Designing an antibody Fv against nitrogen regulatory protein P-II 1

The target is nitrogen regulatory protein P-II 1 from Aeriscardovia aeriphila. Nothing here has been made or assayed: structures and binding outcomes alike are computed.

Target sequence: MKIVTAVIKPECLDACKTALAQAGVRGMTLTSVSGFGQEVGHSEVYRGARYNSDLITRVRIDVVSADEDADTLVNVLVEAAKTGNDGDGFIWVAPLDRVVRINTGDENEAAL

Starting Fv: VH: EVQLQQSGPELVKPGASVKVSCKASGYDNNVVIYYWVKQNHGESLEWIAYIFVIRGRAFYNQKFQGKATVTLDKSSSTAFMHLNSLTSEDSAVYYCARSSVNDDFWGQGTLVTVSA VL: QAVVTQESALTTSPGETVTLTCRSSTGAITLSNQPNWVQEKPDHLFSGLIGVILKRSPGVPARFSGSLTGDKAVLTITGAQTEDEAIYFCALWYGNQWVFGGGTKLTVL

Here is the predicted structure of the unmutated complex.
Amino acid sequence: MKIVTAVIKPECLDACKTALAQAGVRGMTLTSVSGFGQEVGHSEVYRGARYNSDLITRVRIDVVSADEDADTLVNVLVEAAKTGNDGDGFIWVAPLDRVVRINTGDENEAAL
Amino acid sequence: EVQLQQSGPELVKPGASVKVSCKASGYDNNVVIYYWVKQNHGESLEWIAYIFVIRGRAFYNQKFQGKATVTLDKSSSTAFMHLNSLTSEDSAVYYCARSSVNDDFWGQGTLVTVSA
Amino acid sequence: QAVVTQESALTTSPGETVTLTCRSSTGAITLSNQPNWVQEKPDHLFSGLIGVILKRSPGVPARFSGSLTGDKAVLTITGAQTEDEAIYFCALWYGNQWVFGGGTKLTVL
């Protein structure tokens, strides 16, 4: 089992959801996150002084998949989240030892 | 560059079955779905079924439940549609299509003629 | 029973901008409907133009663009060519089924 994780621009979320649905993926976990990278330069005011913050808002998408499907999901998310500009994000794949569907007790590929 | 080649035309009698193949050539690592479409005499299009590449699950238009069965052989990049118990109302051109996020490739069509 | 509605026919001239529309009986079209566009040329030659996230398919001329405007999906041909004479279908996804529009026959004179 694998988990495919993408950190993307918030404006790309609808395209990613659509592309994952087209691929037959219905379940995903969404997390709001803060990060920094190539798109920096936010402004803040603290104790009357102006300074820039380099934190930016992103969305983290997690999708559980079978091993053989992970590469397809990476390609789907790359195509859906790509703008060609700085800060498009990145995707990683990690192994999962065990997946359990809470309501049925089904495990691993059966849980999907 | 991807091309979809469908099997040749079928001339069959009422009650027969046909199996239409749809073979992809060339590279495409991003394919997520195959689907099948019937083109009716009025040039309208009606989807029949689709099959996801991930886990190979097939879903059917209710009108074609029990009529059509679709399968996917990932190793040969070939999708199949089996039509059973054919009648003259099943005479049509049948298309397969294969999609990725940005791409939608269509086969050349397969003419099925059901004649007594 | 969702119905997808398109203009039955449009006429344009070479070099003109033409807009084809696609409407859903269920309400405004969003990306969740996976709006996409397919071209049928003579002898039943089908090819995809605009994919489900509104990007042009590879090899499709830049004069074709897809968008969502108001409640509808729109295909725009900027600077129509004589070879663009074809039937254009939109298709929408409704959670468990695809529904095709009736197609728009574009004539370029």

The site is mainly helical, spanning target D14 to G24 and D69 to E79. Residues are numbered sequentially along each chain, and binder residues carry VH or VL. Each variant is compared with the parent sequence, the best design so far.

1. VH N30 hydrogen-bonds to target N75, while VH S99 grazes target Q22. Would ordering VH N30Q+S99N give a better predicted binder? Result: No, a much worse one. VH N99 bonds to target Q22, but the bond to N75 disappears, as does the one from the VH S100 backbone to Q22. The longer side chains may disturb both loops.

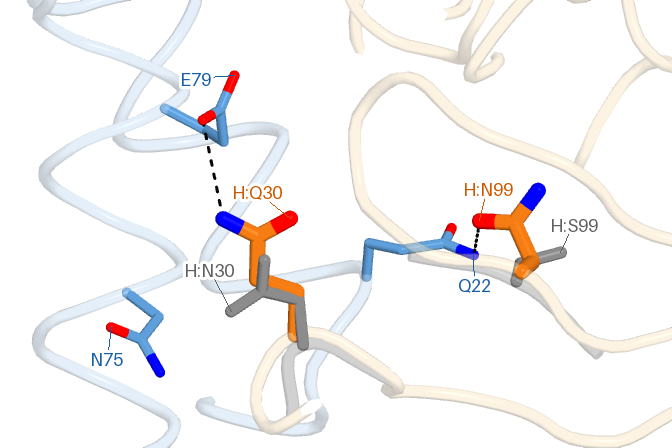
VH N30Q+S99N near target Q22, N75 and E79, with old side chains gray, new ones orange and target residues blue. The close-ups each come from a single predicted structure, whose polar contacts are dashed; a bond that most other predictions lack is treated as absent in the text.

2. VH V101 rests against target A19, V76 and E79, VL Q34 meets target Q22, and VL G95 makes no lasting contact. Is VH V101N + VL Q34I+G95W predicted to bind more strongly or more weakly? Result: Much more weakly. The model cannot place the Fv reliably, so the cause is unclear.

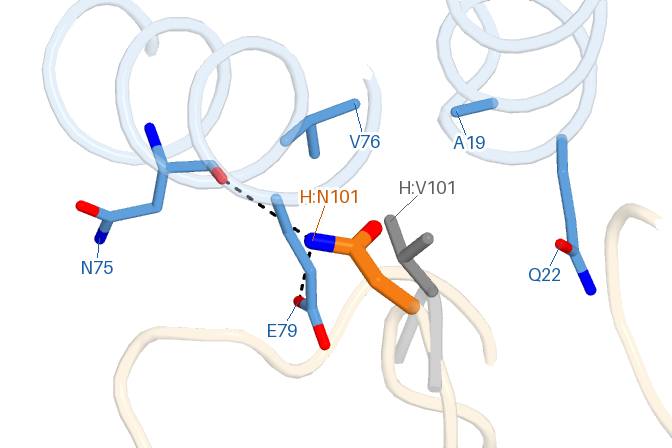
VH V101N with target A19, Q22, N75, V76 and E79.

3. VH N29 skims target T72 and N75, and VH I54 lies against target D69, T72 and L73. Where does the prediction put VH N29K+I54M: stronger, weaker or unchanged? Result: Stronger, and it becomes the parent sequence. VH M54 also reaches target A23, and VH R55 bonds to the target G24 backbone. VH K29 remains peripheral. Flexible methionine may fill this partly hydrophobic patch better, though neither mutation is tried alone.

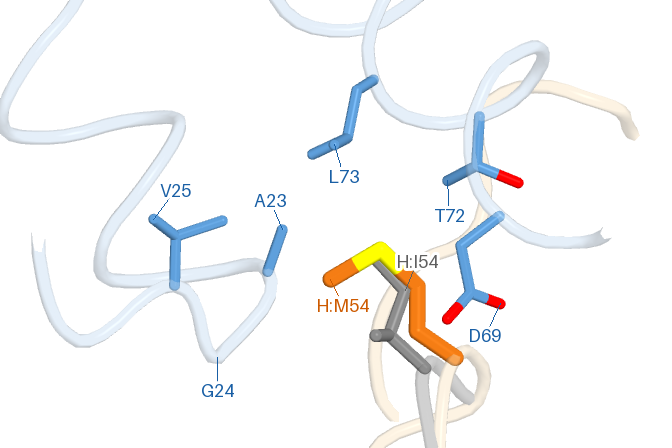
VH I54M with target A23, G24, V25, D69, T72 and L73.

4. VH N102 hydrogen-bonds to target E79, while VH D103 and D104 stay clear of the target. Would VH N102K+D103S+D104Q be expected to improve binding? Result: Yes, and all three carry forward. VH K102 lies against target E79, and the VH V101 backbone bonds to target Q22, although VH R55 and VL K55 lose their bonds to the target backbone. Shedding two acids and adding a lysine plausibly suits the negative E79, even without a salt bridge.

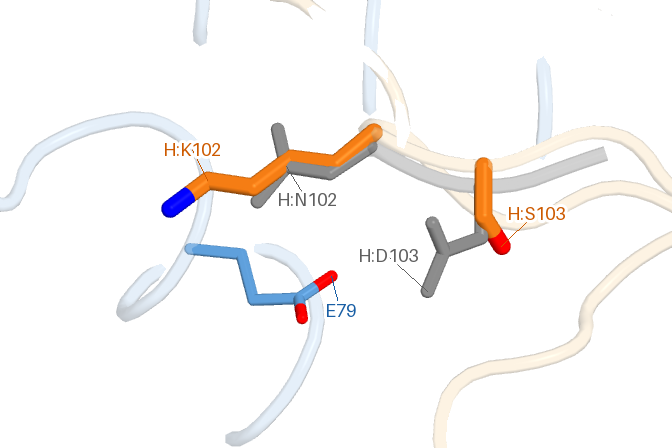
VH N102K+D103S beside target E79.

5. VH M54 covers target A23, D69, T72 and L73, VH V101 meets target A19, Q22 and E79, and VL Q34 also touches Q22. Which describes VH M54H+V101N + VL Q34H in the model, stronger or weaker? Result: Far weaker. No dependable complex emerges. Putting polar groups in place of two hydrophobic side chains may be the cost, but no contacts are available to confirm it.

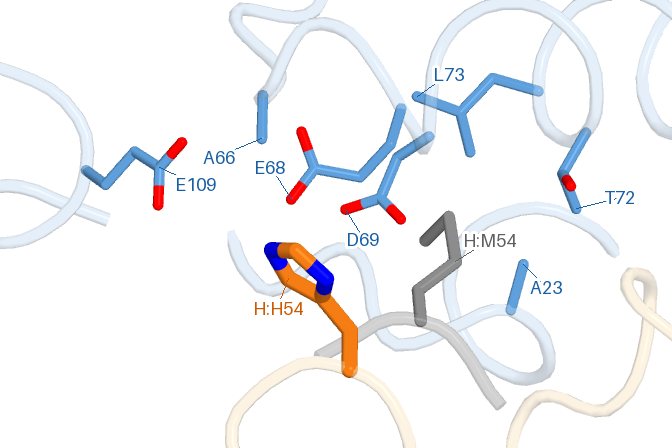
VH M54H with target A23, D69, T72, L73 and neighbors.

6. VH Y34 has no stable target contact, while VH F52 spans target Q22, A23 and G24. Sort VH Y34F+F52L by predicted binding: stronger, weaker or no change. Result: Weaker. VH L52 keeps target A23 and G24 but loses Q22. Either that loss or the missing tyrosine hydroxyl, perhaps useful within the Fv, could be responsible.

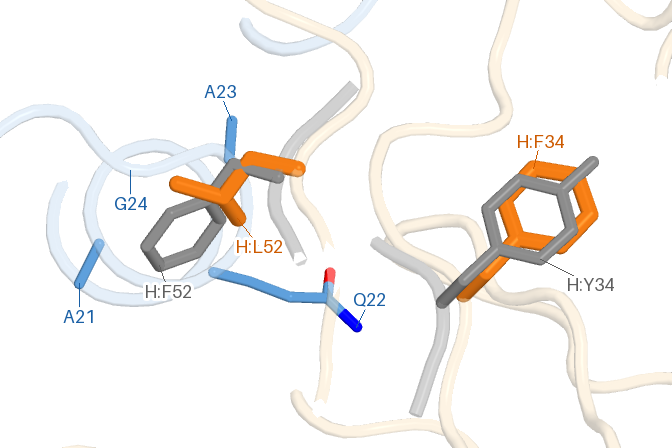
VH Y34F+F52L with target A21, Q22, A23 and G24.

7. VH N30 now touches target E79, VH R57 sits near the similarly charged target R26, and the VH S100 backbone bonds to target Q22. Would VH N30P+R57Y+S100E give a better modelled binder? Result: No, a far worse one. VH P30 meets target T72 and N75, VH Y57 brushes R26 and L112, and VH K29 forms a salt bridge with E79. However, VH positions 100 and 101 both lose their backbone bonds to target Q22. Glutamate near target E79 may push the loop away.

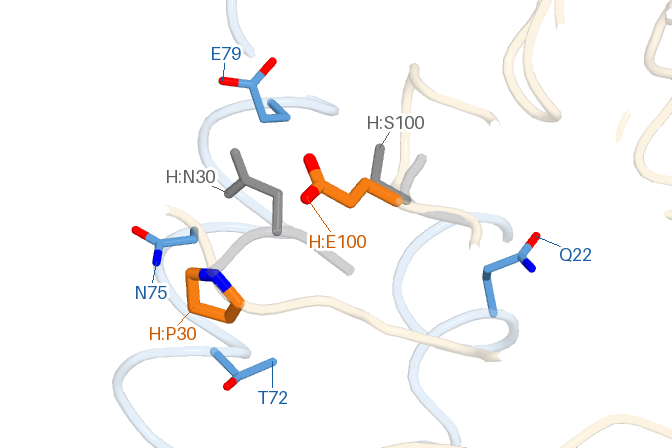
VH N30P+S100E with target Q22, T72, N75 and E79.

8. VH V32 contacts target Q22 and A23, VH R55 bonds to the target E109 backbone, and VH V101 meets target A19, Q22 and E79. Is VH V32L+R55F+V101P expected to be stronger or weaker? Result: Much weaker. VH L32 adds target V76, and VH F55 finds G24, V25 and L112, but VH P101 retains only A19. Proline has no backbone NH and restricts the loop, which may explain the lost bond to target Q22.

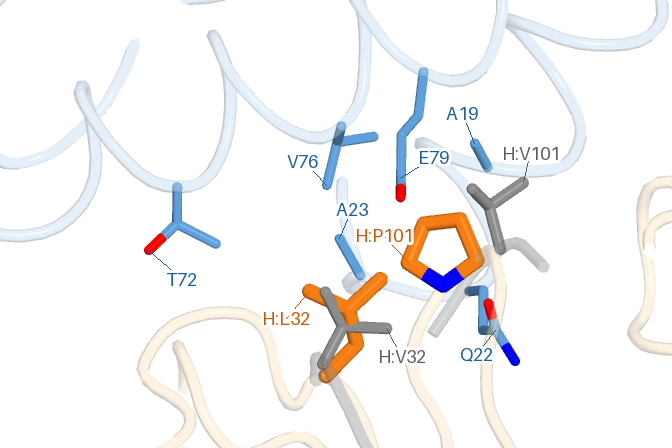
VH V32L+V101P with target A19, Q22, A23, T72, V76 and E79.

9. VH N30 touches target E79, and VL K55 just reaches target K82. Which predicted bin fits VH N30R + VL K55T: stronger, weaker or unchanged? Result: Weaker. VH R30 lies along target N75 and E79 without forming a salt bridge. VL T55 has no steady partner, and VL Q34 leaves target Q22. Reduced VL contact may outweigh the VH gains.

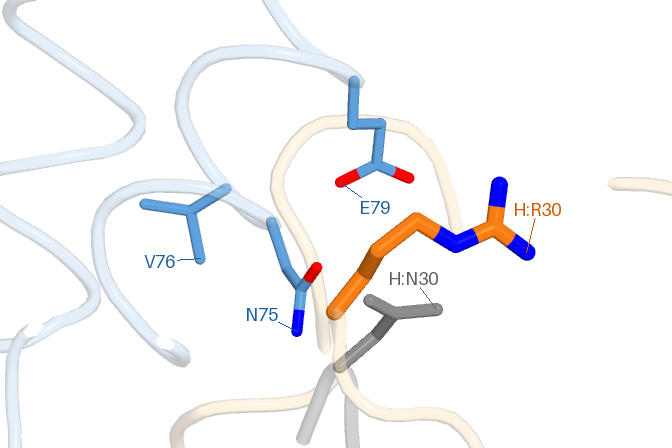
VH N30R with target N75, V76 and E79.

10. VH N30 is beside target E79, VH R57 near target R26, and VL Q34 against target Q22. Would VH N30S+R57G + VL Q34M raise predicted affinity? Result: No, it is about equivalent, and the parent sequence stays. VH S30 and G57 make no lasting contact, and VH V101 loses its bond to target Q22. VL M34 adds target A21, while VL K55 bonds to the target backbone at E79 and K82. Gains and losses may cancel.

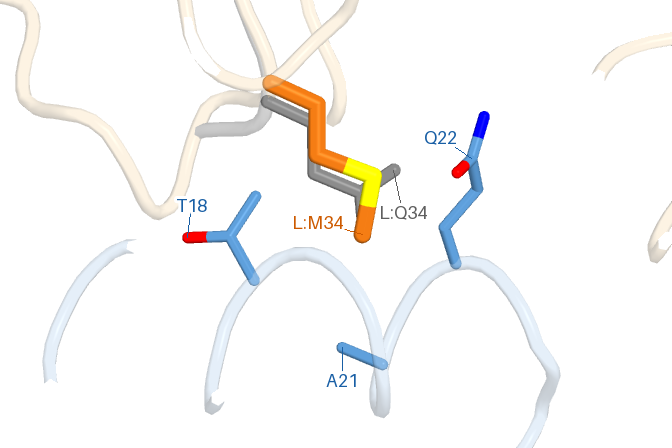
VL Q34M with target T18, A21 and Q22.

11. VH R55 bonds to the target E109 backbone, VH S100 to target Q22, and VL L31 to target T18 while touching D14. Does the model make VH R55L+S100R + VL L31V stronger or weaker? Result: Far weaker. Its placement on the target is too uncertain to interpret. Three contacting residues change together, so none can be singled out.

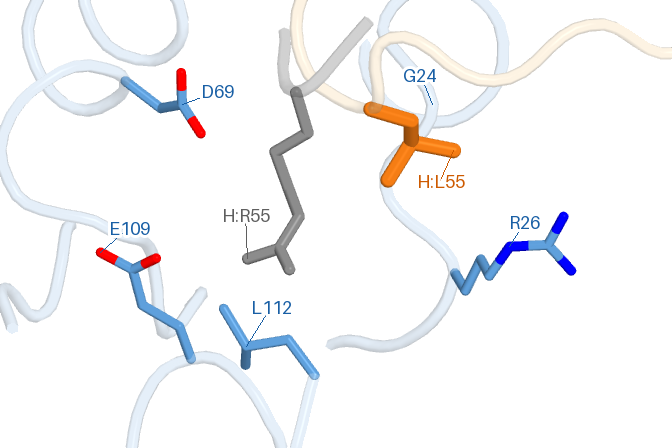
VH R55L with target G24, R26, D69, E109 and L112.

12. VH N30 touches target E79, VH F52 spans target Q22 to G24, and VH V101 meets target A19, Q22 and E79. Sort VH N30H+F52L+V101S: predicted stronger, weaker or no change? Result: Stronger, giving a new parent sequence. VH H30 bonds to the target N75 backbone, while VH L52 keeps only A23. VH S101 retains target A19 and Q22, and VH S100, S101 and K102 all hydrogen-bond to E79. This network probably matters more than F52L, which also appears in the weaker variant 6.

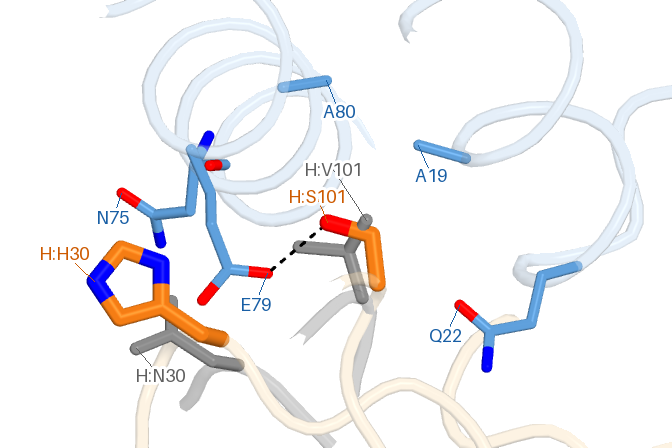
VH N30H+V101S with target A19, Q22, N75, E79 and A80.

13. VH H30 engages target N75 and E79, VH L52 touches target A23, and VH R55 now only skirts target D69, E109 and L112. Would ordering VH H30Y+L52Y+R55I improve predicted binding? Result: No, it is much worse. VH Y30 contacts target D71, T72 and N75, and VH Y52 covers Q22 to G24, while VH I55 loses touch. Broader contact apparently cannot replace the histidine's hydrogen bond, or the arginine's charge near acidic residues.

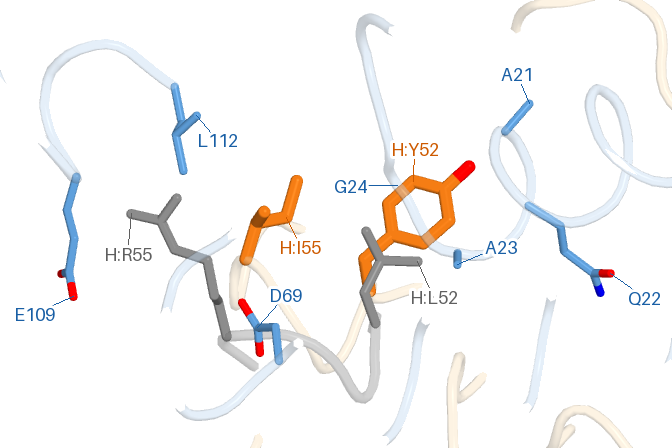
VH L52Y+R55I with target A21 to G24, D69, E109 and L112.

14. VH S101 touches target A19 and bonds to Q22 and E79, while VL V52 rests against target T18 and Q22. Is VH S101N + VL V52P a stronger or weaker binder in the prediction? Result: Much weaker. VH N101 still bonds to target Q22 and E79 and adds the V76 backbone, but backbone bonds from VH positions 101 and 102 to E79 vanish. VL P52 largely withdraws. Asparagine may distort its loop, or proline may cost needed contact.

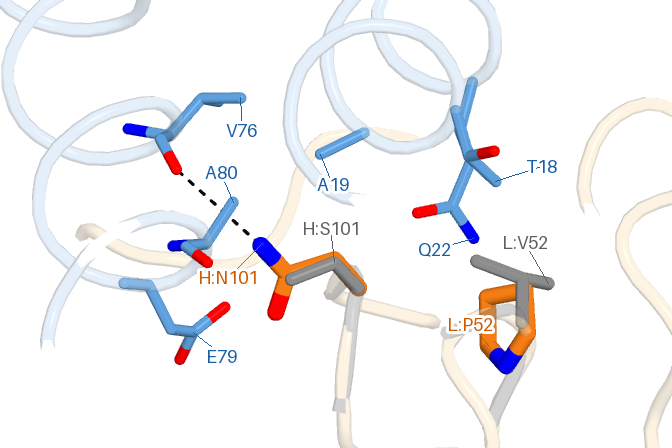
VH S101N + VL V52P with target T18, A19, Q22, V76, E79 and A80.

15. VH K29 contacts target N75, VH L52 meets target A23, and VH S100 bonds to target Q22 and E79. Where does VH K29N+L52S+S100H fall in computed binding: stronger, weaker or unchanged? Result: Far weaker. The model settles on no trustworthy arrangement. Histidine could crowd the serine's place, but that is conjecture.

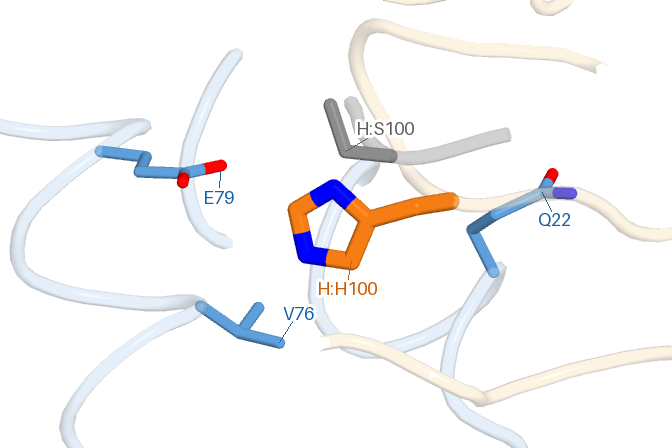
VH S100H with target Q22, V76 and E79.

The best design is variant 12, which carries VH N29K+N30H+F52L+I54M+V101S+N102K+D103S+D104Q and the original VL. Its interface is confidently modelled, and it is predicted to bind far better than the starting Fv.

Final Fv: VH: EVQLQQSGPELVKPGASVKVSCKASGYDKHVVIYYWVKQNHGESLEWIAYILVMRGRAFYNQKFQGKATVTLDKSSSTAFMHLNSLTSEDSAVYYCARSSSKSQFWGQGTLVTVSA VL: QAVVTQESALTTSPGETVTLTCRSSTGAITLSNQPNWVQEKPDHLFSGLIGVILKRSPGVPARFSGSLTGDKAVLTITGAQTEDEAIYFCALWYGNQWVFGGGTKLTVL

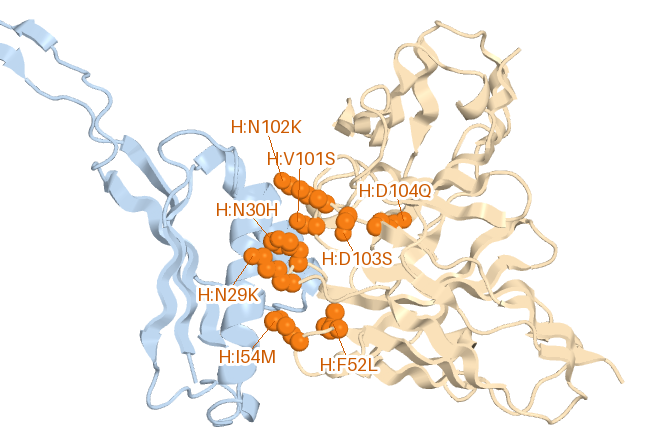
The final complex, with the target pale blue, the binder pale orange and side chains that differ from the start shown as orange spheres.

The predictions favor a binder built around target Q22 and E79. Small serines at VH 100 and 101 hydrogen-bond to both, supported by VH K102 and neutral residues at VH 103 and 104. VH H30 and K29 meet target N75. Hydrophobic VH V32, L52 and M54 gather around target A23, with the methionine extending to T72 and L73. Aliphatic VL L31, V52 and I53 cover the helix from target D14 to Q22, where VL Q34 joins them.

The predictions disfavor variants with larger residues at VH 100, asparagine or proline at VH 101, or a hydrophobic replacement for VH R55. Each of these comes with other mutations, so the individual blame is uncertain. Extra contacts alone are a poor guide, particularly when they come at the expense of hydrogen bonds to target Q22 and E79.